User: How can a nanobody grip a surface where oily side chains lie among charged and polar ones, covering the first without stranding the second away from water? The target is the MTTase N-terminal domain of tRNA-2-methylthio-N(6)-dimethylallyladenosine synthase from Chlorobium chlorochromatii.

Target sequence: DAFYIHTFGCQMNQADSGIMTAILQNEGYVAASNEADAGIVLLNTCAVREHATERVGHLLQHLHGRKKRSKGRLLVGVTGCIPQYEREVLFKNYPVVDFLAGPDTYRSLPLLIKQVQQ

Starting nanobody: QVQLVESGGGVVQTGDSLMLSCTVSGHTSSVIFVGWFRQTPRKQREFVAAIRWKKGNTIYGNSVKGRFTVSRDNAKNMVYLRMNSLKPEDTAVYFCAVETRFYGLMQDPDAYIYWGQGTQVTVSS

Predicted starting complex, target first:
């Protein structure tokens, strides 16, 4: 139950990553020191689709390969302010993504992870 | 595309049982979970119960836990909501809904894209 959060963008996203880390650790998850050791990887960003940053896209493709080699054991979530109608486009372009979580869901992140895993 | 049709609603007395059905059709191979929600005219939709389509795991809202049971028959593409010990507070339009992705929690109506038209359940005193 080790997790890793890739944080992109502004100070607010850095603070939100800290909040999510604390919430997950309070529920018994362990923060991994590097992404390769984590079975749960979160990408905390608000600009996935519209501006198609090379970093986010490259990371998702890398995680796709990791997930395929692990026979689907790797869980990948995208957190942050994913606007409006972009949610379905994100899932379509990046099938590696297992779930989305906006700021209103951060406090329930352990429950969401359990629901996705079940 | 997934289509949903609820049936089985009606007028019953306090303490009665009723079973609702939801027929799931279309691209059913993409379904991850099916949820039941209910709504009264003055309130937001309330989560009732949900079931993982293939795995069968269930969750229940606190107000119905112990009284309602959700189940499915994948061969018939049906989801059922068995409602026991009905109370006047259970009076509502009941909707089934389907999700093919995790946009949020299974109990969150905003996580569901496909919805039926609803079926009325009325519980008399």
């Amino acid at each position: 139950d080790a997790f890793y959060i890739h944080t992109f963008g502004c100070q607010m996203n850095q603070a939100d990553s800290g909040i999510m880390t604390a919430i997950l650790q309070n529920e018994g998850y362990v923060a991994a020191s590097n992404e390769a050791d984590a079975g749960i990887v979160l990408l905390n960003t608000c600009a996935v689709r519209e501006h198609a940053t090379e970093r986010v896209g490259h990371l998702l493709q890398h995680l796709h390969g990791r997930k395929k080699r692990s026979k689907g054991r790797l869980l990948v979530g995208v957190t942050g302010c994913i606007p409006q109608y972009e949610r379905e486009v994100l899932f379509k372009n990046y099938p590696v993504v297992d779930f989305l979580a906006g700021p209103d869901t951060y406090r329930s992140l352990p429950l969401l992870i359990k629901q996705v895993q079940q | 595309q997934v289509q949903l049709v609820e049936s089985g609603g009606g007028v019953v007395q306090t303490g009665d049982s009723l079973m609702l059905s939801c027929t799931v059709s279309g691209h059913t191979s993409s379904v991850i979970f099916v949820g039941w929600f209910r709504q009264t005219p003055r309130k937001q939709r309330e989560f009732v119960a949900a079931i993982r389509w293939k795995k069968g795991n269930t969750i229940y809202g606190n107000s119905v836990k112990g009284r309602f049971t959700v189940s499915r028959d994948n061969a018939k593409n049906m989801v059922y909501l068995r409602m026991n010990s009905l109370k006047p507070e259970d009076t509502a339009v009941y909707f089934c809904a389907v999700e093919t992705r995790f946009y949020g929690l299974m109990q969150d109506p905003d996580a569901y894209i496909y919805w039926g038209q609803g079926t009325q359940v009325t519980v008399s005193s």

Advisor: Any polar group it buries needs a new partner. This site spans helices, a strand and loops, and the starting design meets it with CDR3 and part of CDR2. Numbering is sequential along each chain, rather than by an antibody scheme. All structures and changes in binding here are computed, and none is confirmed by measurement. Each variant is compared with the parent, the best design so far.

User: What happens with Arg101 to Lys, Tyr103 to Ala and Leu105 to Phe, all in CDR3?

Advisor: The variant ranks far lower. In the parent, Arg101 leans on target Phe91, Tyr103 covers target Arg87, Phe91 and Leu100 while hydrogen bonding to Glu88, and Leu105 meets target Ser108, Leu111 and Leu112. The variant cannot be placed reliably, and no single substitution can be blamed.

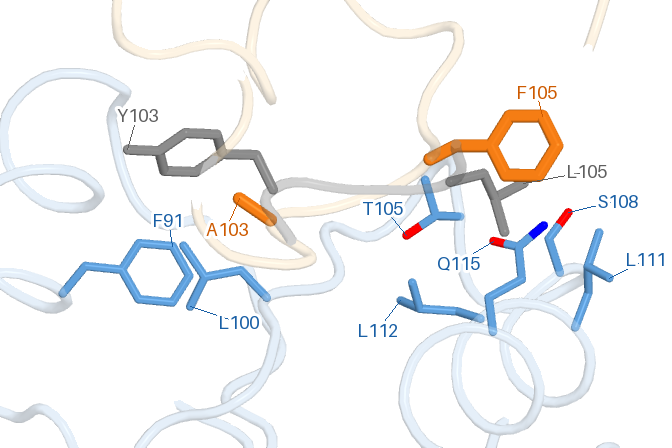
Tyr103 to Ala and Leu105 to Phe near target Phe91, Leu100, Leu111 and Leu112, with old side chains gray, new ones orange and target residues blue. These views use one predicted model apiece and draw its polar contacts as dashes; the text follows the consensus of the predictions, so the two can differ.

User: And Tyr103 to Phe alone?

Advisor: It comes out behind in the prediction. Its position on the target is uncertain, but phenylalanine lacks only the hydroxyl, so the hydrogen bond to target Glu88 probably matters.

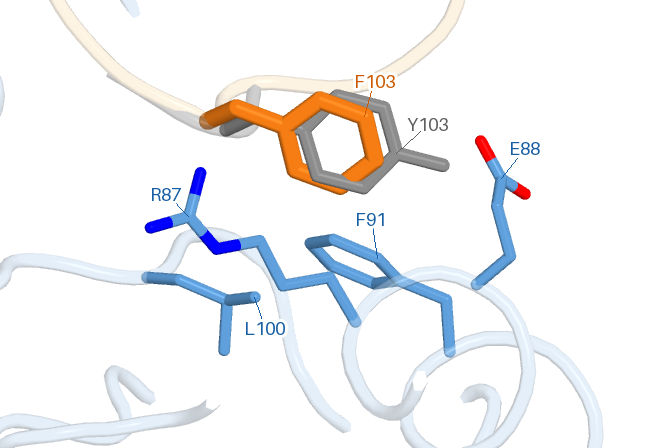
Tyr103 to Phe beside target Arg87, Glu88, Phe91 and Leu100.

User: What about its neighbor, Phe102 to Leu?

Advisor: That is predicted to destabilize the complex greatly. The parent's ring rests against target Phe99, Gln115 and Val116, and its backbone hydrogen bonds to that of target Leu100. No dependable structure emerges with leucine, suggesting that oiliness alone is insufficient here.

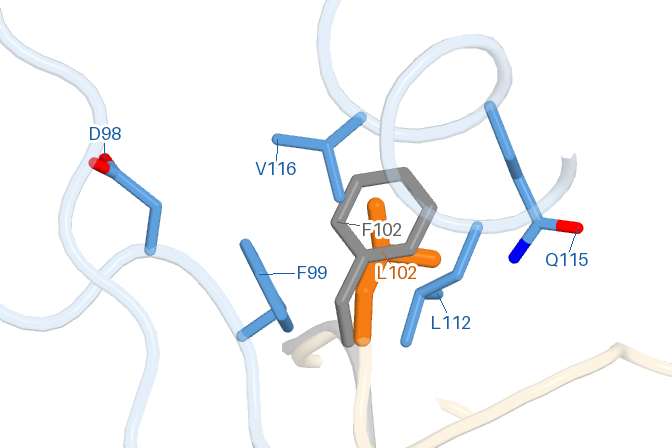
Phe102 to Leu near target Phe99, Gln115 and Val116.

User: How does Phe102 to Gln fare?

Advisor: It underperforms in silico, though less severely than leucine. Glutamine keeps the backbone bond, touches target Phe99, Leu112 and Val116, and hydrogen bonds to Gln115. That polar link apparently cannot make up for a ring in this largely hydrophobic spot.

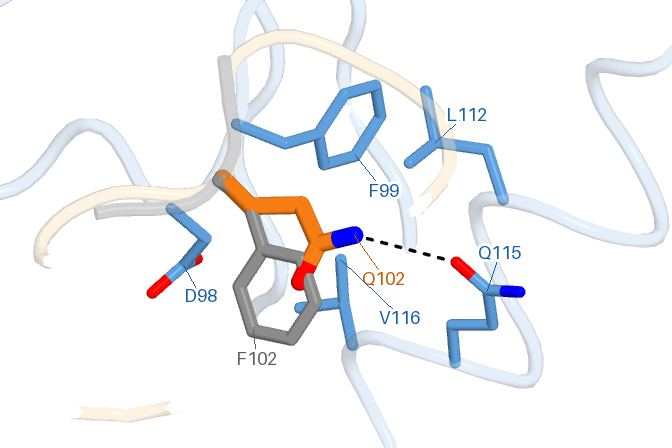
Phe102 to Gln among target Phe99, Leu112, Gln115 and Val116.

User: And Phe102 to Trp?

Advisor: This variant ranks higher and becomes the parent. Tryptophan retains phenylalanine's contacts and also reaches target Leu112. A broad, flat ring seems to cover this patch better than either nonaromatic side chain.

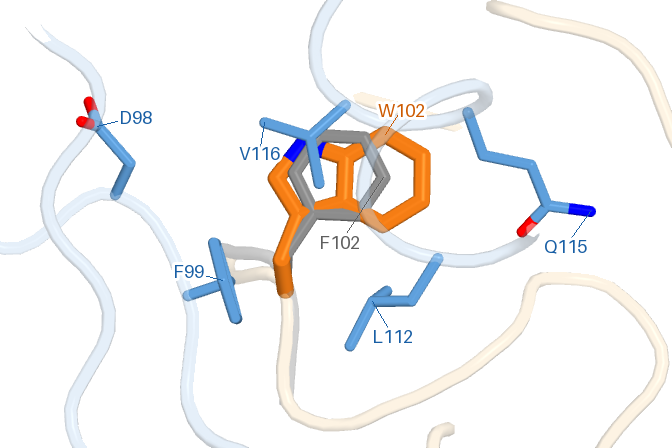
Phe102 to Trp among target Phe99, Leu112, Gln115 and Val116.

User: What do Arg101 to Glu, Gly104 to Ser and Gln107 to Tyr do together in CDR3?

Advisor: They leave the design far behind in the prediction. In this parent, Arg101 contacts target Phe91 and forms a salt bridge with Glu88, Gly104 grazes target Leu100 and Leu112, and Gln107 hydrogen bonds to target Gln115. Facing Glu88 with another negative charge could be costly, but the variant's placement is unresolved and the effects cannot be separated.

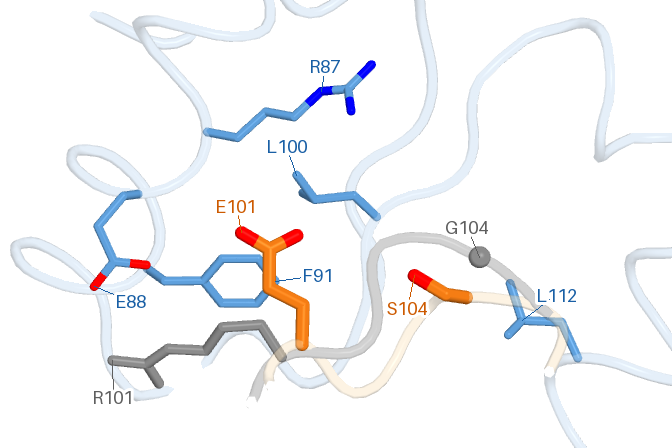
Arg101 to Glu and Gly104 to Ser, laid onto the parent's pose near target Glu88, Phe91, Leu100 and Leu112.

User: What about Val31 to Ile in CDR1?

Advisor: The ranking is essentially unchanged, so the parent stays. Neither side chain makes lasting contact with the target.

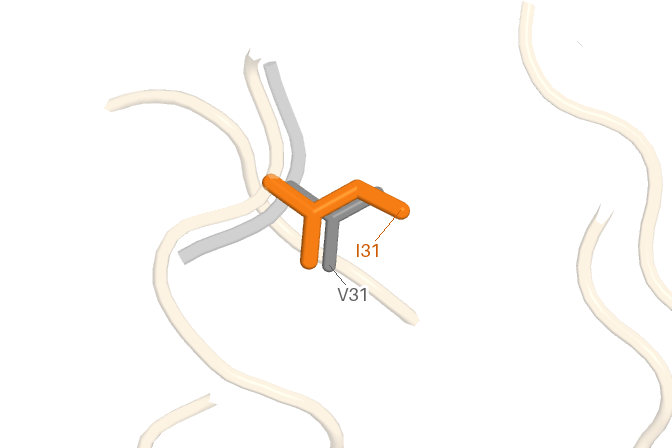
Val31 to Ile, with no target residue close enough to draw.

User: How about Glu99 to Gly, Trp102 to Phe and Ile113 to Arg, in the nanobody's CDR3?

Advisor: The combination outperforms the parent in silico, and all three are carried forward. Binder position 99 stays out of contact, and Phe102 gives up tryptophan's reach to target Leu112. Arg113 forms a salt bridge with target Glu88 where isoleucine had no partner, and Gly104 gains a backbone hydrogen bond with target Leu100. A more positive loop may suit Glu88, but no substitution is isolated, so this does not show that phenylalanine beats tryptophan.

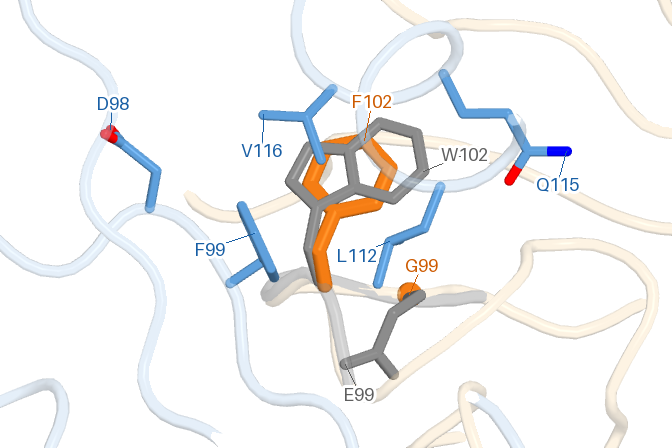
Trp102 to Phe and Glu99 to Gly in the binder, with target Phe99, Leu112, Gln115 and Val116.

User: What comes of Arg52 to Phe in CDR2, with Gly104 to Phe and Met106 to His?

Advisor: A much lower rank. In the parent, Arg52 hydrogen bonds to the backbone of target Gln115 and Gln118, Gly104 pairs with target Leu100, and Met106 lies against Gln115 and bonds to it through its own backbone. A ring replacing glycine might crowd the loop, though without a trustworthy structure the cause stays open.

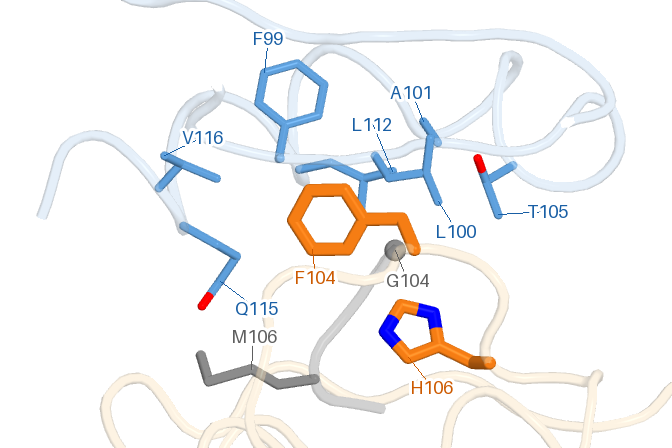
Gly104 to Phe and Met106 to His near target Leu100, Leu112 and Gln115.

User: And the nanobody's Leu105 to Arg?

Advisor: The prediction puts it far behind. Arginine still touches target Ser108 and Leu112 but loses Leu111. A charged group is probably a poor exchange for a compact hydrocarbon against these helical leucines.

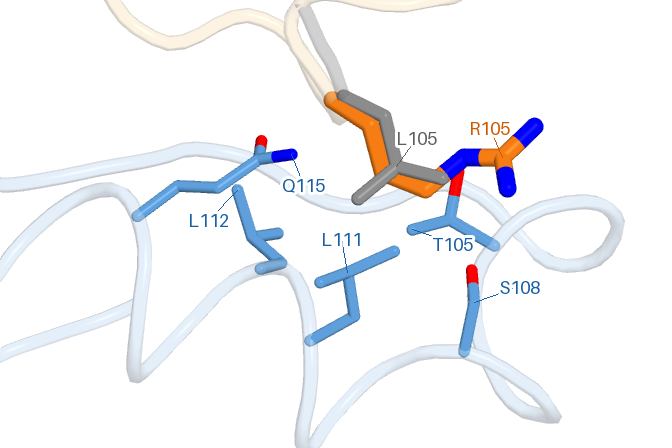
Leu105 to Arg beside target Ser108, Leu111 and Leu112.

User: What does Gln107 to Ser do?

Advisor: It is predicted to destabilize the complex. The hydrogen bond to target Gln115 disappears and nothing replaces it, presumably because serine is too short.

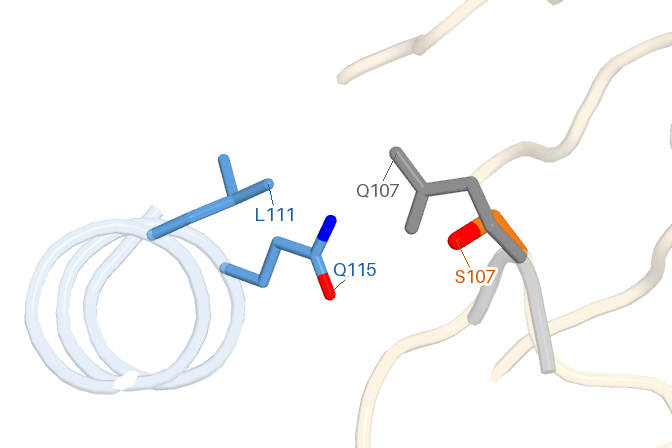
Gln107 to Ser near target Leu111 and Gln115.

User: What about Arg52 to Pro?

Advisor: It ranks about level, and the parent is kept. Proline loses arginine's bonds to the backbone of target Gln115 and Gln118. Elsewhere in CDR2, Lys55 no longer rests against Gln118, while Asn57 gains a hydrogen bond to it, which may compensate.

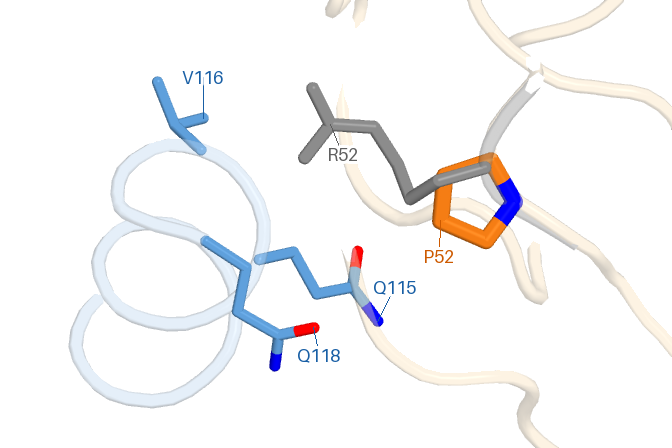
Arg52 to Pro near target Gln115, Val116 and Gln118.

User: And Arg52 to Lys?

Advisor: The prediction is about even, so arginine stays. Lysine makes the same backbone bonds, and the binder's Phe102 picks up target Leu112. Since proline does about as well, those bonds appear dispensable.

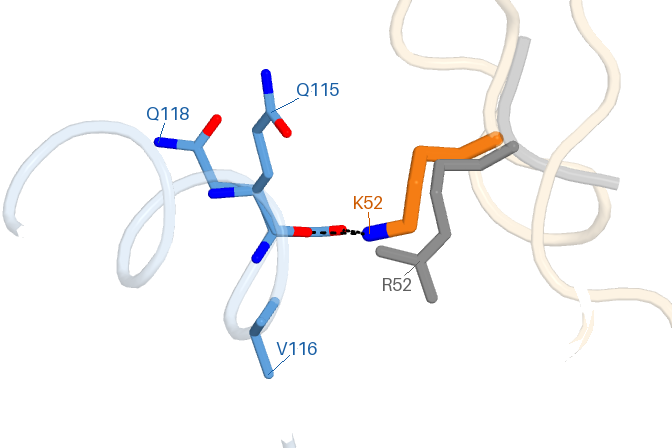
Arg52 to Lys near target Gln115, Val116 and Gln118.

User: How does Gly104 to Asp fare?

Advisor: It underperforms badly in silico. The backbone link to target Leu100 gives way to one with Gln115, and Arg52 loses its bond to target Gln118. A carboxylate near target Leu100 and Leu112 probably fits poorly and shifts the loop.

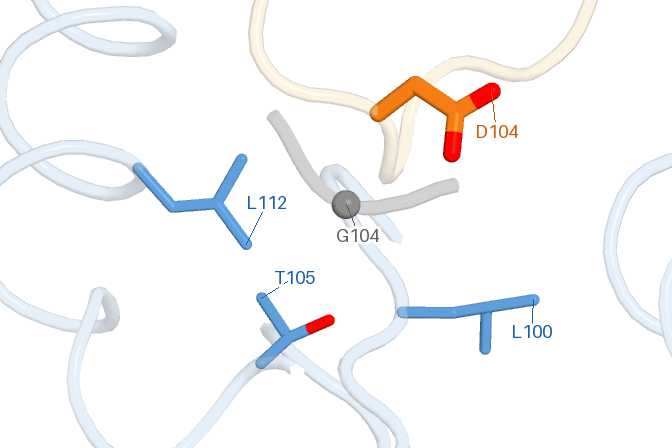
Gly104 to Asp near target Leu100, Thr105 and Leu112.

User: What about Ala111 to Ser in CDR3?

Advisor: It comes out ahead in the prediction and is kept. Neither residue has a steady contact with the target, and Tyr103 and Gly104 both lose their links to target Leu100. The contacts do not explain the gain.

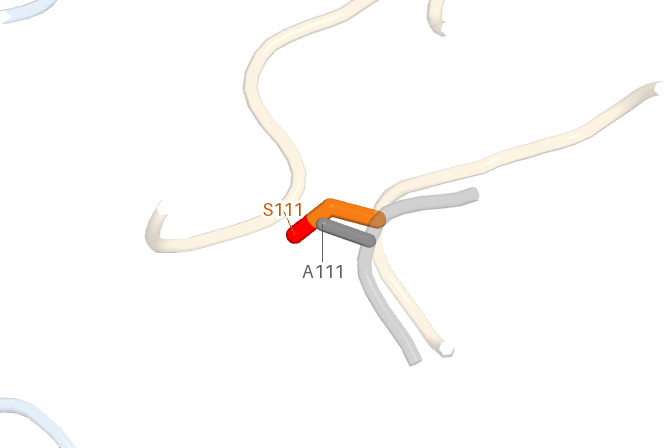
The binder's Ala111 to Ser, with no target residue close enough to draw.

User: Where does that leave the design?

Advisor: That variant is the best overall, ranking far above the start with a confidently predicted interface. It carries Glu99 to Gly, Ala111 to Ser and Ile113 to Arg, with position 102 back at phenylalanine. None of the three makes steady target contact in this model, not even Arg113, so their effect may be indirect.

Final nanobody: QVQLVESGGGVVQTGDSLMLSCTVSGHTSSVIFVGWFRQTPRKQREFVAAIRWKKGNTIYGNSVKGRFTVSRDNAKNMVYLRMNSLKPEDTAVYFCAVGTRFYGLMQDPDSYRYWGQGTQVTVSS

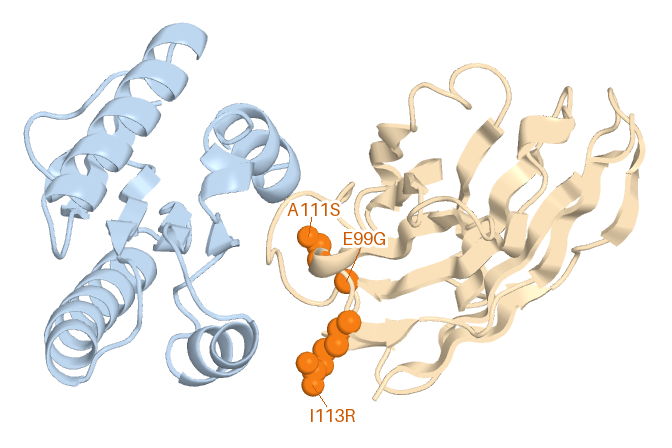
The final complex, with the target pale blue, the binder pale orange and side chains that differ from the start as orange spheres.

User: What does this target want from a binder?

Advisor: The predictions favor an interface carried by CDR3 positions 101 to 107. They favor an aromatic ring at 102 against target Phe99 and Val116, tyrosine at 103 with its hydroxyl on target Glu88, leucine at 105 against target Leu111 and Leu112, and glutamine at 107 to reach target Gln115. Glycine at 104 looks safest. Arg101 pairs with Glu88 and Met106 lies against Gln115, though neither is varied alone, while position 52 in CDR2 is tolerant. The changes to avoid, by these predictions, are losing the ring at 102 or the hydroxyl at 103, shortening 107, and placing aspartate at 104 or arginine at 105 beside the target's leucines.